Designing a minibinder against a Herbaspirillum signal peptide protein

The target is a signal peptide protein from Herbaspirillum, possibly just one domain of it. Its sequence is: MGSLMLRRGLLAAALALVSATAPAPSEAASSGPAANAAEGSLQQTLMTHALVLRGQIDGREIQLSLQPKKNEDGLEGRYFFFGGSPEILVAGEVDGDDLIMEESVNGKDVSGQWEGRRQGQSITGTWSSADGAVTKPFALQLP

The binder is a helical protein of 81 residues, starting from: MSKERFERLLRLYAKRDVRRALEGGFDYEKLKGYSVEELKEFFKNNPEIVMAPYRKALEKDPEAYKRYLELVKEVLEEMGQ

Structure prediction before any mutation:
């Protein structure tokens, strides 16, 4: 029940919060017939190349590795905090410049969620605990 | 948030939820009696089952709910390629 309530709350909160606080996206990031967004997009990069990204969650430095899954759609990877943490597993989805991930400290249960967007040479967004009670900013630098 | 970005995020969440539904039992060797194709067809015909945990949250926004169900079907068709 808690994780289900968290997912519903997180999805609903994301819809409401992003609508209220998002900068005006006046870009022509269109899903129209001209697939211009695919060229040079985060999606294009990650569907053809693994990435190793340096960045931060709430000021704590991390290194994240992401790659396409071998036999299915989607992304897999791992990250760790500098200063000696275990690796945390991630699984994710990308569409254009938008990225979502779920993470697992134990490889079994979701321990956190990521929602972010590439803008220029960085991916920024929000990391949330599994229950959504804690949210933190994150930023990752593209190589 | 733009409508275009909202649409992309809703699609990403549909992809995640479809994957979790298929994977939830996603150790293929442990899904006795059901192929991935059978599960995809079942979820294509019953997309609300994919999102059952989220139904009450999405019912507050009927257009998003309807669009999410369409996206679940689209995702399943893409995966059948």
């Amino acid at each position: 029940m808690g994780s289900l309530m968290l997912r519903r709350g997180l999805l609903a909160a994301a819809l409401a919060l992003v609508s209220a606080t998002a900068p005006a996206p006046s870009e022509a990031a269109s899903s129209g017939p001209a697939a211009n967004a695919a060229e040079g997009s985060l999606q294009q990069t990650l569907m053809t190349h693994a990435l190793v990204l340096r960045g931060q969650i709430d000021g704590r430095e991390i290194q994240l590795s992401l790659q396409p899954k071998k036999n299915e759609d989607g992304l897999e990877g791992r990250y760790f905090f500098f200063g000696g943490s275990p690796e945390i597993l991630v699984a994710g989805e990308v569409d254009g410049d938008d990225l979502i991930m779920e993470e697992s400290v134990n490889g079994k249960d979701v321990s956190g969620q990521w929602e972010g967007r590439r803008q220029g040479q960085s991916i920024t967004g929000t990391w949330s605990s599994a229950d959504g009670a804690v949210t933190k900013p994150f930023a990752l630098q593209l190589p | 948030m733009s409508k275009e970005r909202f649409e992309r995020l809703l699609r990403l969440y549909a992809k995640r939820d479809v994957r979790r539904a298929l994977e939830g039992g996603f150790d293929y060797e442990k899904l006795k009696g059901y192929s991935v194709e059978e599960l995809k067809e079942f979820f294509k015909n019953n997309p609300e089952i994919v999102m059952a945990p989220y139904r009450k949250a999405l019912e507050k926004d009927p257009e998003a709910y309807k669009r999410y169900l369409e996206l679940v079907k689209e995702v399943l068709e893409e995966m059948g390629q």

The site is a set of strands carrying the target's acidic E93, D95, D98, E102 and E115, with hydrophobic I100 among them. The binder's first helix lies across these strands, and its fourth meets the target's N-terminal segment. All structures and effects on binding here are computed, not measured. Every swap is in the binder, and each trial is compared with the template, the best design so far.

Q: Trial 1 is K15E. In the first helix, K15 forms a salt bridge with target D73 and rests against E93. Is the variant predicted to be a stronger binder than the template, or a weaker one?

A: A weaker one, so the template stays. No reliable pose emerges. An acid placed beside two target acids probably repels them.

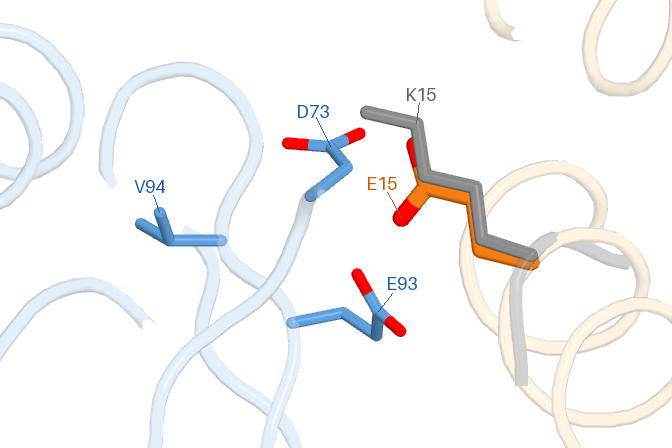
K15E overlaid on the template's pose near target D73, E93 and V94, with the old side chain gray, the new one orange and target residues blue. Throughout, dashed lines are the polar contacts of just the one model drawn; the text goes by what most predictions agree on, which may be fewer bonds.

Q: Trial 2 is R5N. This first-helix arginine pairs with target D98 and lies against the like-charged R117. Does the swap push predicted affinity up or down?

A: Down, and it is dropped. The complex cannot be placed with confidence. Short, neutral asparagine cannot form the salt bridge, which may matter more than any relief from R117.

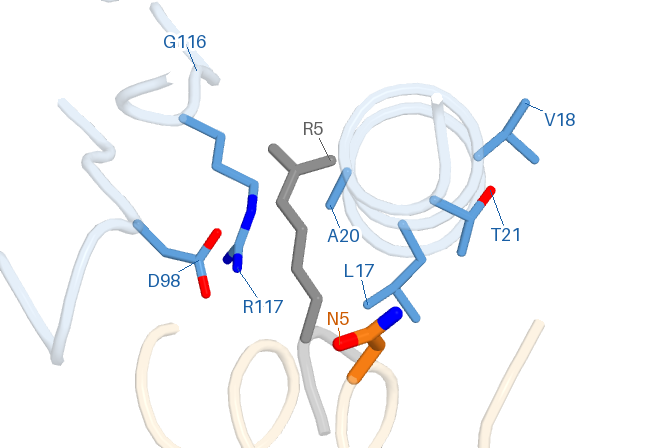
R5N with target D98, G116 and R117 among the residues drawn.

Q: Trial 3 is E48R, at a loop position with no steady target contact. Does it cost anything in predicted binding?

A: No, it brings a large gain and becomes the template. R48 only grazes target R7, the pose shifts, and binder K15 loses its bridge to D73. These contacts do not explain the gain, though a more positive binder may suit the acidic site.

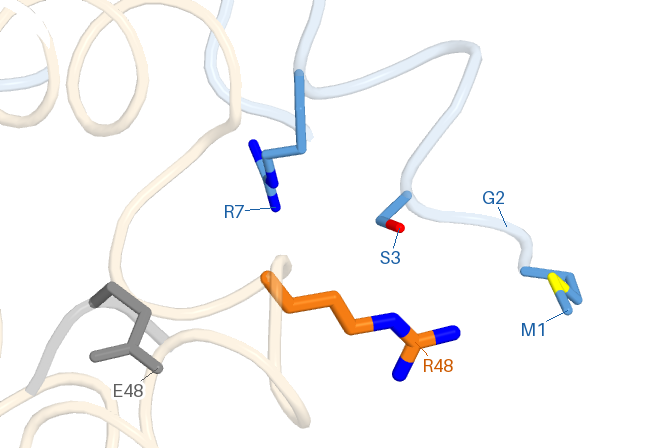
E48R near target M1, G2, S3 and R7, with the old binder overlaid on the new pose.

Q: Trial 4 combines E4K, L12F and P47G. E4 in the first helix and P47 in a loop have no steady partners, while L12 nestles among target E93, V94, D95, D98 and I100. Does modelled binding get worse or better?

A: Much worse, with no dependable pose, and none is kept. Phenylalanine may crowd the space leucine fills, but this trial cannot separate the three swaps.

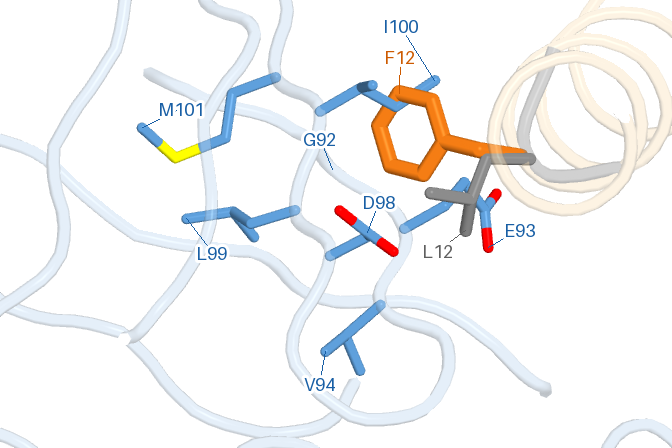
L12F overlaid on the template's pose among target E93, V94, D98 and I100.

Q: Trial 5 makes K3E, M51P and P53R. K3 has no steady contact, loop residue M51 lies against target R7, and P53 in the fourth helix meets target R8. Can the variant out-bind the template in the prediction?

A: No, it falls far short and is set aside. The pose shifts: E3 pairs with target R8, P51 brushes S19, and R53 lies on L17. Binder R5 gains a bridge to target E115, while binder F6 and Y13 reach target L11 and L15. These new contacts leave the loss unexplained.

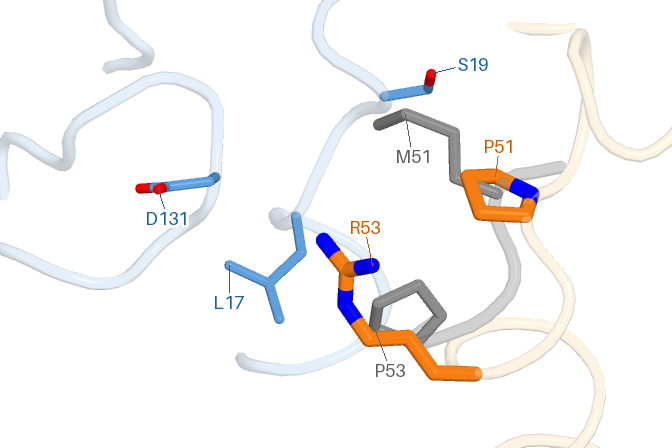
P53R and M51P with target L17, S19 and D131, the old binder overlaid on the new pose.

Q: Trial 6 is R16Q. In the first helix, R16 lies over target I100 and forms a salt bridge with E102. Is the variant expected to lose or gain affinity?

A: It gains, and becomes the template. Q16 still covers I100 and E102 and adds a hydrogen bond to target Q113. The pose shifts, bringing binder P53 against target D131. A neutral amide seems to suit this partly hydrophobic spot well enough to outweigh the lost bridge.

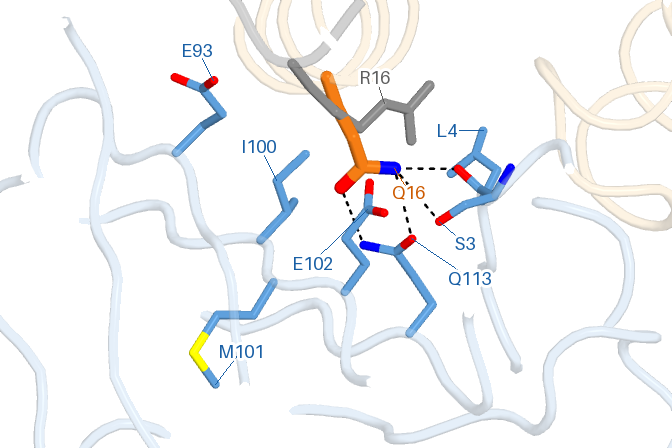
R16Q with target I100, E102 and Q113.

Q: Trial 7 is L39I, in the third helix, with no steady target contact. Is this a stronger or a weaker predicted binder?

A: Neither; it is about equal, and the template stays. I39 also has no partner, so a conservative swap here plausibly matters little. In a shifted pose, binder E23 gains a bridge to target K69 and binder Y54 leaves target L11.

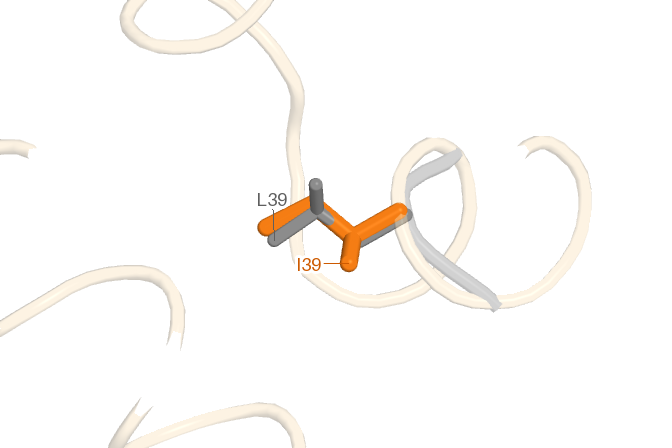
L39I, with the old binder overlaid on the new pose and no target residue near enough to draw.

Q: Trial 8 is R19E. This first-helix arginine bridges to target E93 and sits near the like-charged K69. Does computed affinity go up or down?

A: Sharply down, and the swap is discarded. No convincing pose is found. Glutamate might suit K69, but it turns attraction to E93 into repulsion, which likely dominates.

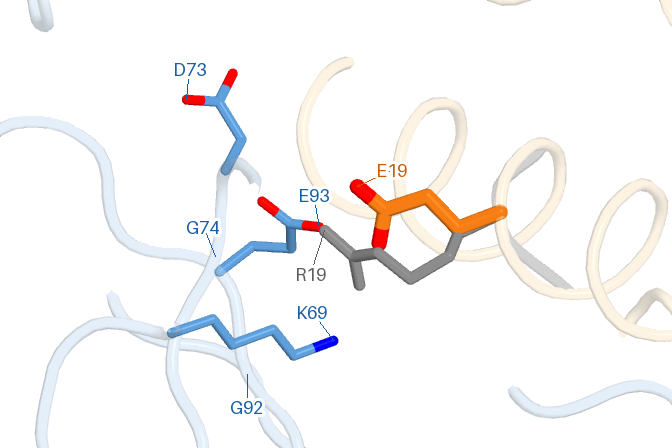
R19E overlaid on the template's pose near target K69, D73 and E93.

Q: Trial 9 makes E7K, L9V and Y13H, all in the first helix. E7 skims target S26, L9 lies on D98 and E115, and Y13 covers I100 and Q113 while hydrogen bonding to E115. Is there a cost in modelled binding?

A: Yes, a large one, so the template stands. In a different pose, K7 has no steady partner, V9 keeps only E115, and H13 keeps only I100. The smaller side chains may cover the strands too thinly, though no single swap can be blamed.

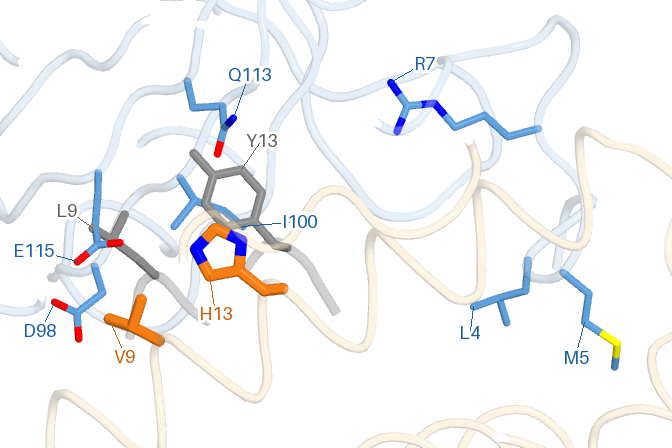
Y13H and L9V with target D98, I100, Q113 and E115.

Q: Trial 10 combines F6E, R11Y and R48E. In the first helix, F6 has no steady contact and R11 leans on target S30, while loop residue R48 now has no regular partner. Does predicted binding get worse or better?

A: Worse, and all three are dropped. The pose changes, and none of the new residues holds a contact. Each swap makes the binder more negative, and one undoes trial 3, so the loss may reflect overall charge.

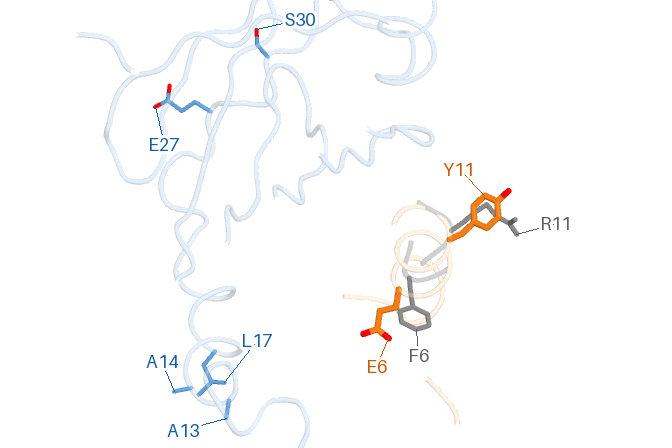
F6E and R11Y with target A13, A14, L17, E27 and S30.

Q: Trial 11 makes Q16M, R19K and I49K. Q16 covers target I100 and E102 and hydrogen bonds to Q113, R19 pairs with E93, and loop residue I49 has no steady contact. Can this variant out-bind the modelled template?

A: No, it falls short and is not kept. In a different pose, M16 lies on target G92, I100 and E102 without the bond to Q113. K19 keeps the E93 bridge and bonds to the backbone of D73, and K49 finds no partner. The missing Q113 bond is one possible cause.

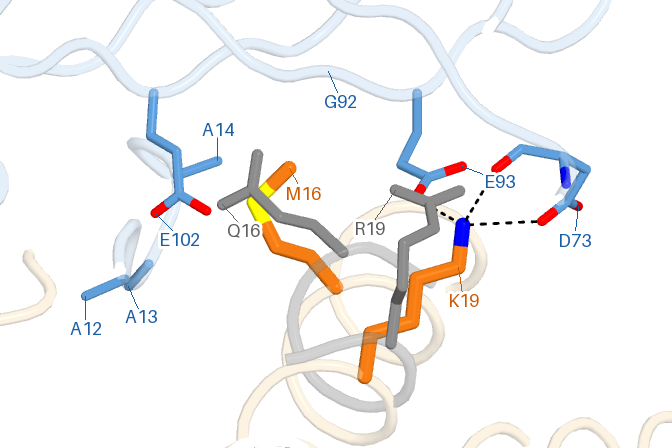
Q16M and R19K with target D73, G92, E93 and E102.

Q: Trial 12 is R8N, L9D and I49T. Binder R8 lies on target D95 and pairs with D98, L9 rests on D98 and E115, and I49 has no regular partner. Is predicted affinity lost or gained?

A: A great deal is lost, and the template remains. The model settles on no firm pose. Together the swaps remove a salt bridge and set an acid among acids, a likely source of repulsion.

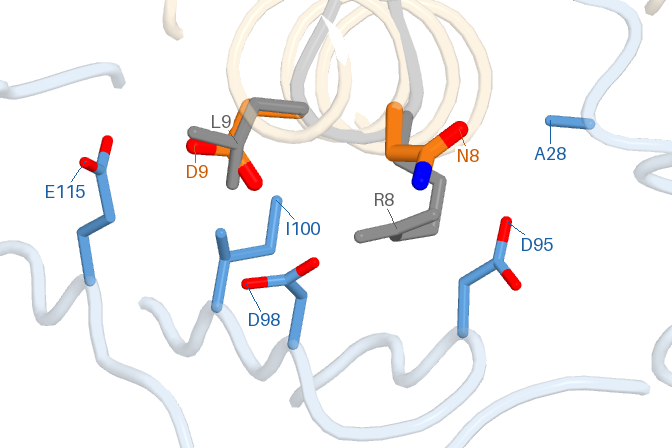
L9D and R8N overlaid on the template's pose near target D95, D98, I100 and E115.

Q: Trial 13 makes M51P, Y54F and A57L. Loop residue M51 now touches target Q113 and A130. In the fourth helix, Y54 lies on target L11, and A57 on L10 and L11. Is the predicted binder stronger or weaker?

A: Stronger, and all three enter the template. The pose is different: P51 rests on Q113, while F54 and L57 have no steady target contact. The contacts do not account for the gain. Proline may stiffen the loop, or the hydrophobic swaps may firm up the fold, but M51P was also in trial 5 and no swap is isolated.

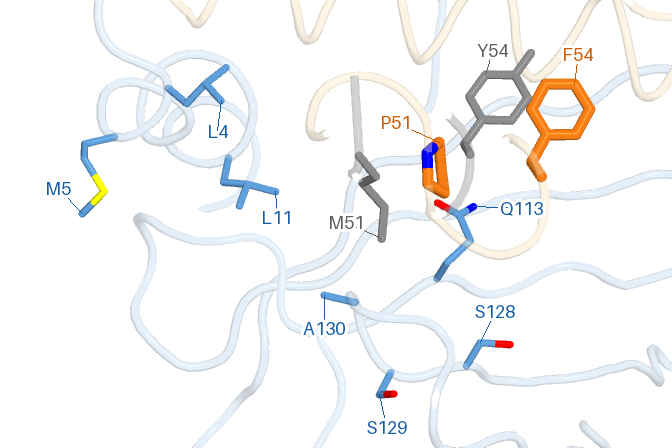
M51P and Y54F with target L11, Q113, S128 and A130.

Q: Trial 14 combines R19L, R20E and A52V. R19 pairs with target E93 and bonds to the backbone of D73, R20 pairs with E102, and A52 in the fourth helix sits against D131. Do the swaps push expected affinity up or down?

A: Far down, with no trustworthy pose, and they are dropped. Losing two salt bridges and facing E102 with an acid could explain it, and valine's extra bulk may contribute.

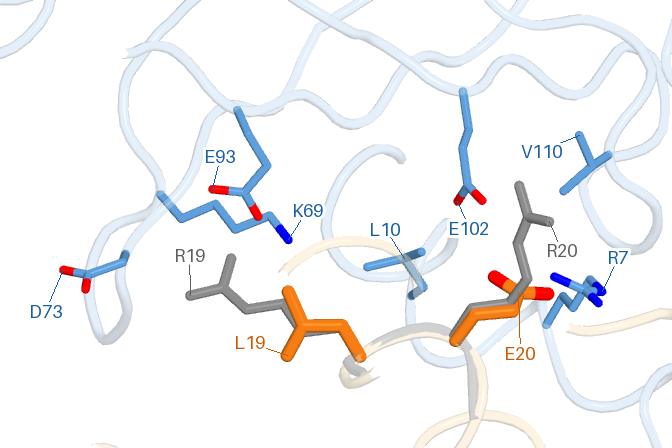
R19L and R20E overlaid on the template's pose near target K69, D73, E93 and E102.

Q: Trial 15 is L12F alone. L12 still sits among target E93, V94, D95, D98 and I100. Does the swap cost any predicted binding?

A: Yes, a great deal, and leucine stays. No credible pose appears. Phenylalanine is hydrophobic too, so its larger, rigid ring probably does not fit. This swap may have been enough to sink trial 4.

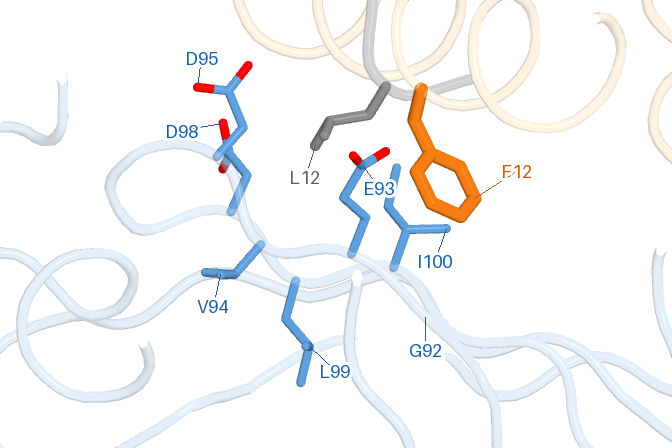
L12F among target E93, V94, D95, D98 and I100.

Q: Trial 16 makes L9Q, R19V and R20K. L9 lies on target E115, R19 engages D73 and E93, and R20 bridges to E102. Does computed binding get worse or better?

A: Much worse, so the template is unchanged. The pose is too uncertain to read. Lysine preserves the charge at 20, which makes the lost charge at 19 or the polar residue at 9 likelier causes, though neither is isolated.

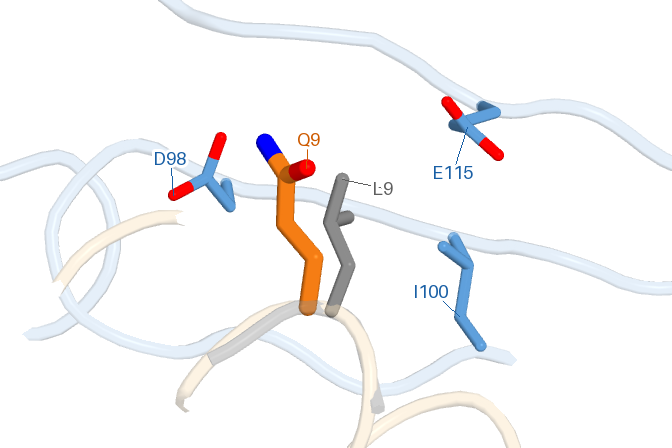
L9Q overlaid on the template's pose near target D98, I100 and E115.

Q: Trial 17 is A52E, where a small alanine sits against target D131. Can the variant out-bind the template in the model?

A: No, it falls far short and is left behind. It yields no reliable pose. Glutamate probably both crowds and repels D131.

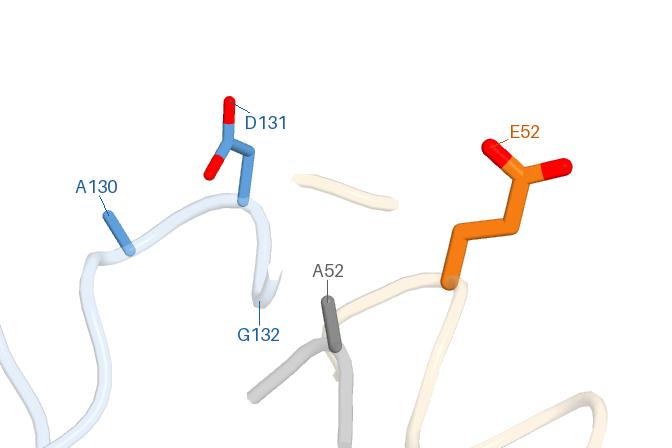
A52E overlaid on the template's pose near target A130, D131 and G132.

The best design is the one from trial 13, carrying R16Q, E48R, M51P, Y54F and A57L. It has a confidently modelled interface and is predicted to bind far better than the start. Its sequence is: MSKERFERLLRLYAKQDVRRALEGGFDYEKLKGYSVEELKEFFKNNPRIVPAPFRKLLEKDPEAYKRYLELVKEVLEEMGQ

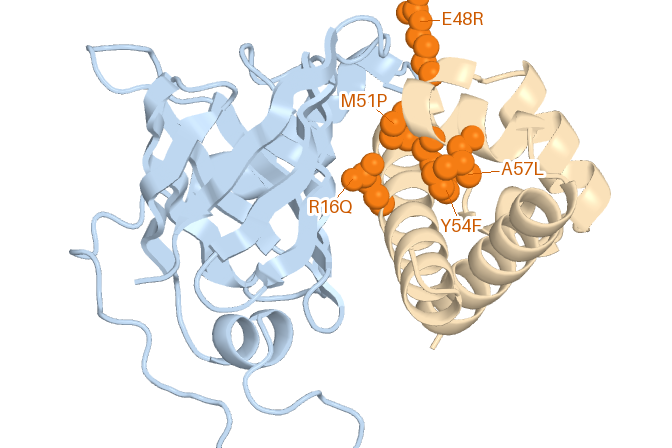
The final complex, with the target pale blue, the binder pale orange and side chains that differ from the start as orange spheres.

The predictions favor a first helix that meets the target's acids with positive side chains: binder R5 and R8 at target D98, K15 and R19 at E93, and R20 at E102. Between them they favor leucine at binder position 12, fitted beside target V94 and I100, and glutamine at 16, hydrogen bonding to Q113. Binder L9 and Y13 cover target E115 and I100, although they, like R8 and R20, are tested only in combinations.

Outside that helix, the predictions favor a small, uncharged residue at binder position 52 against target D131, arginine over glutamate at 48, and P51, F54 and L57 as a set. They argue against acids at 15, 19 and 52, a bulky ring at 12, and trading the arginine at 5 for a short, neutral side chain.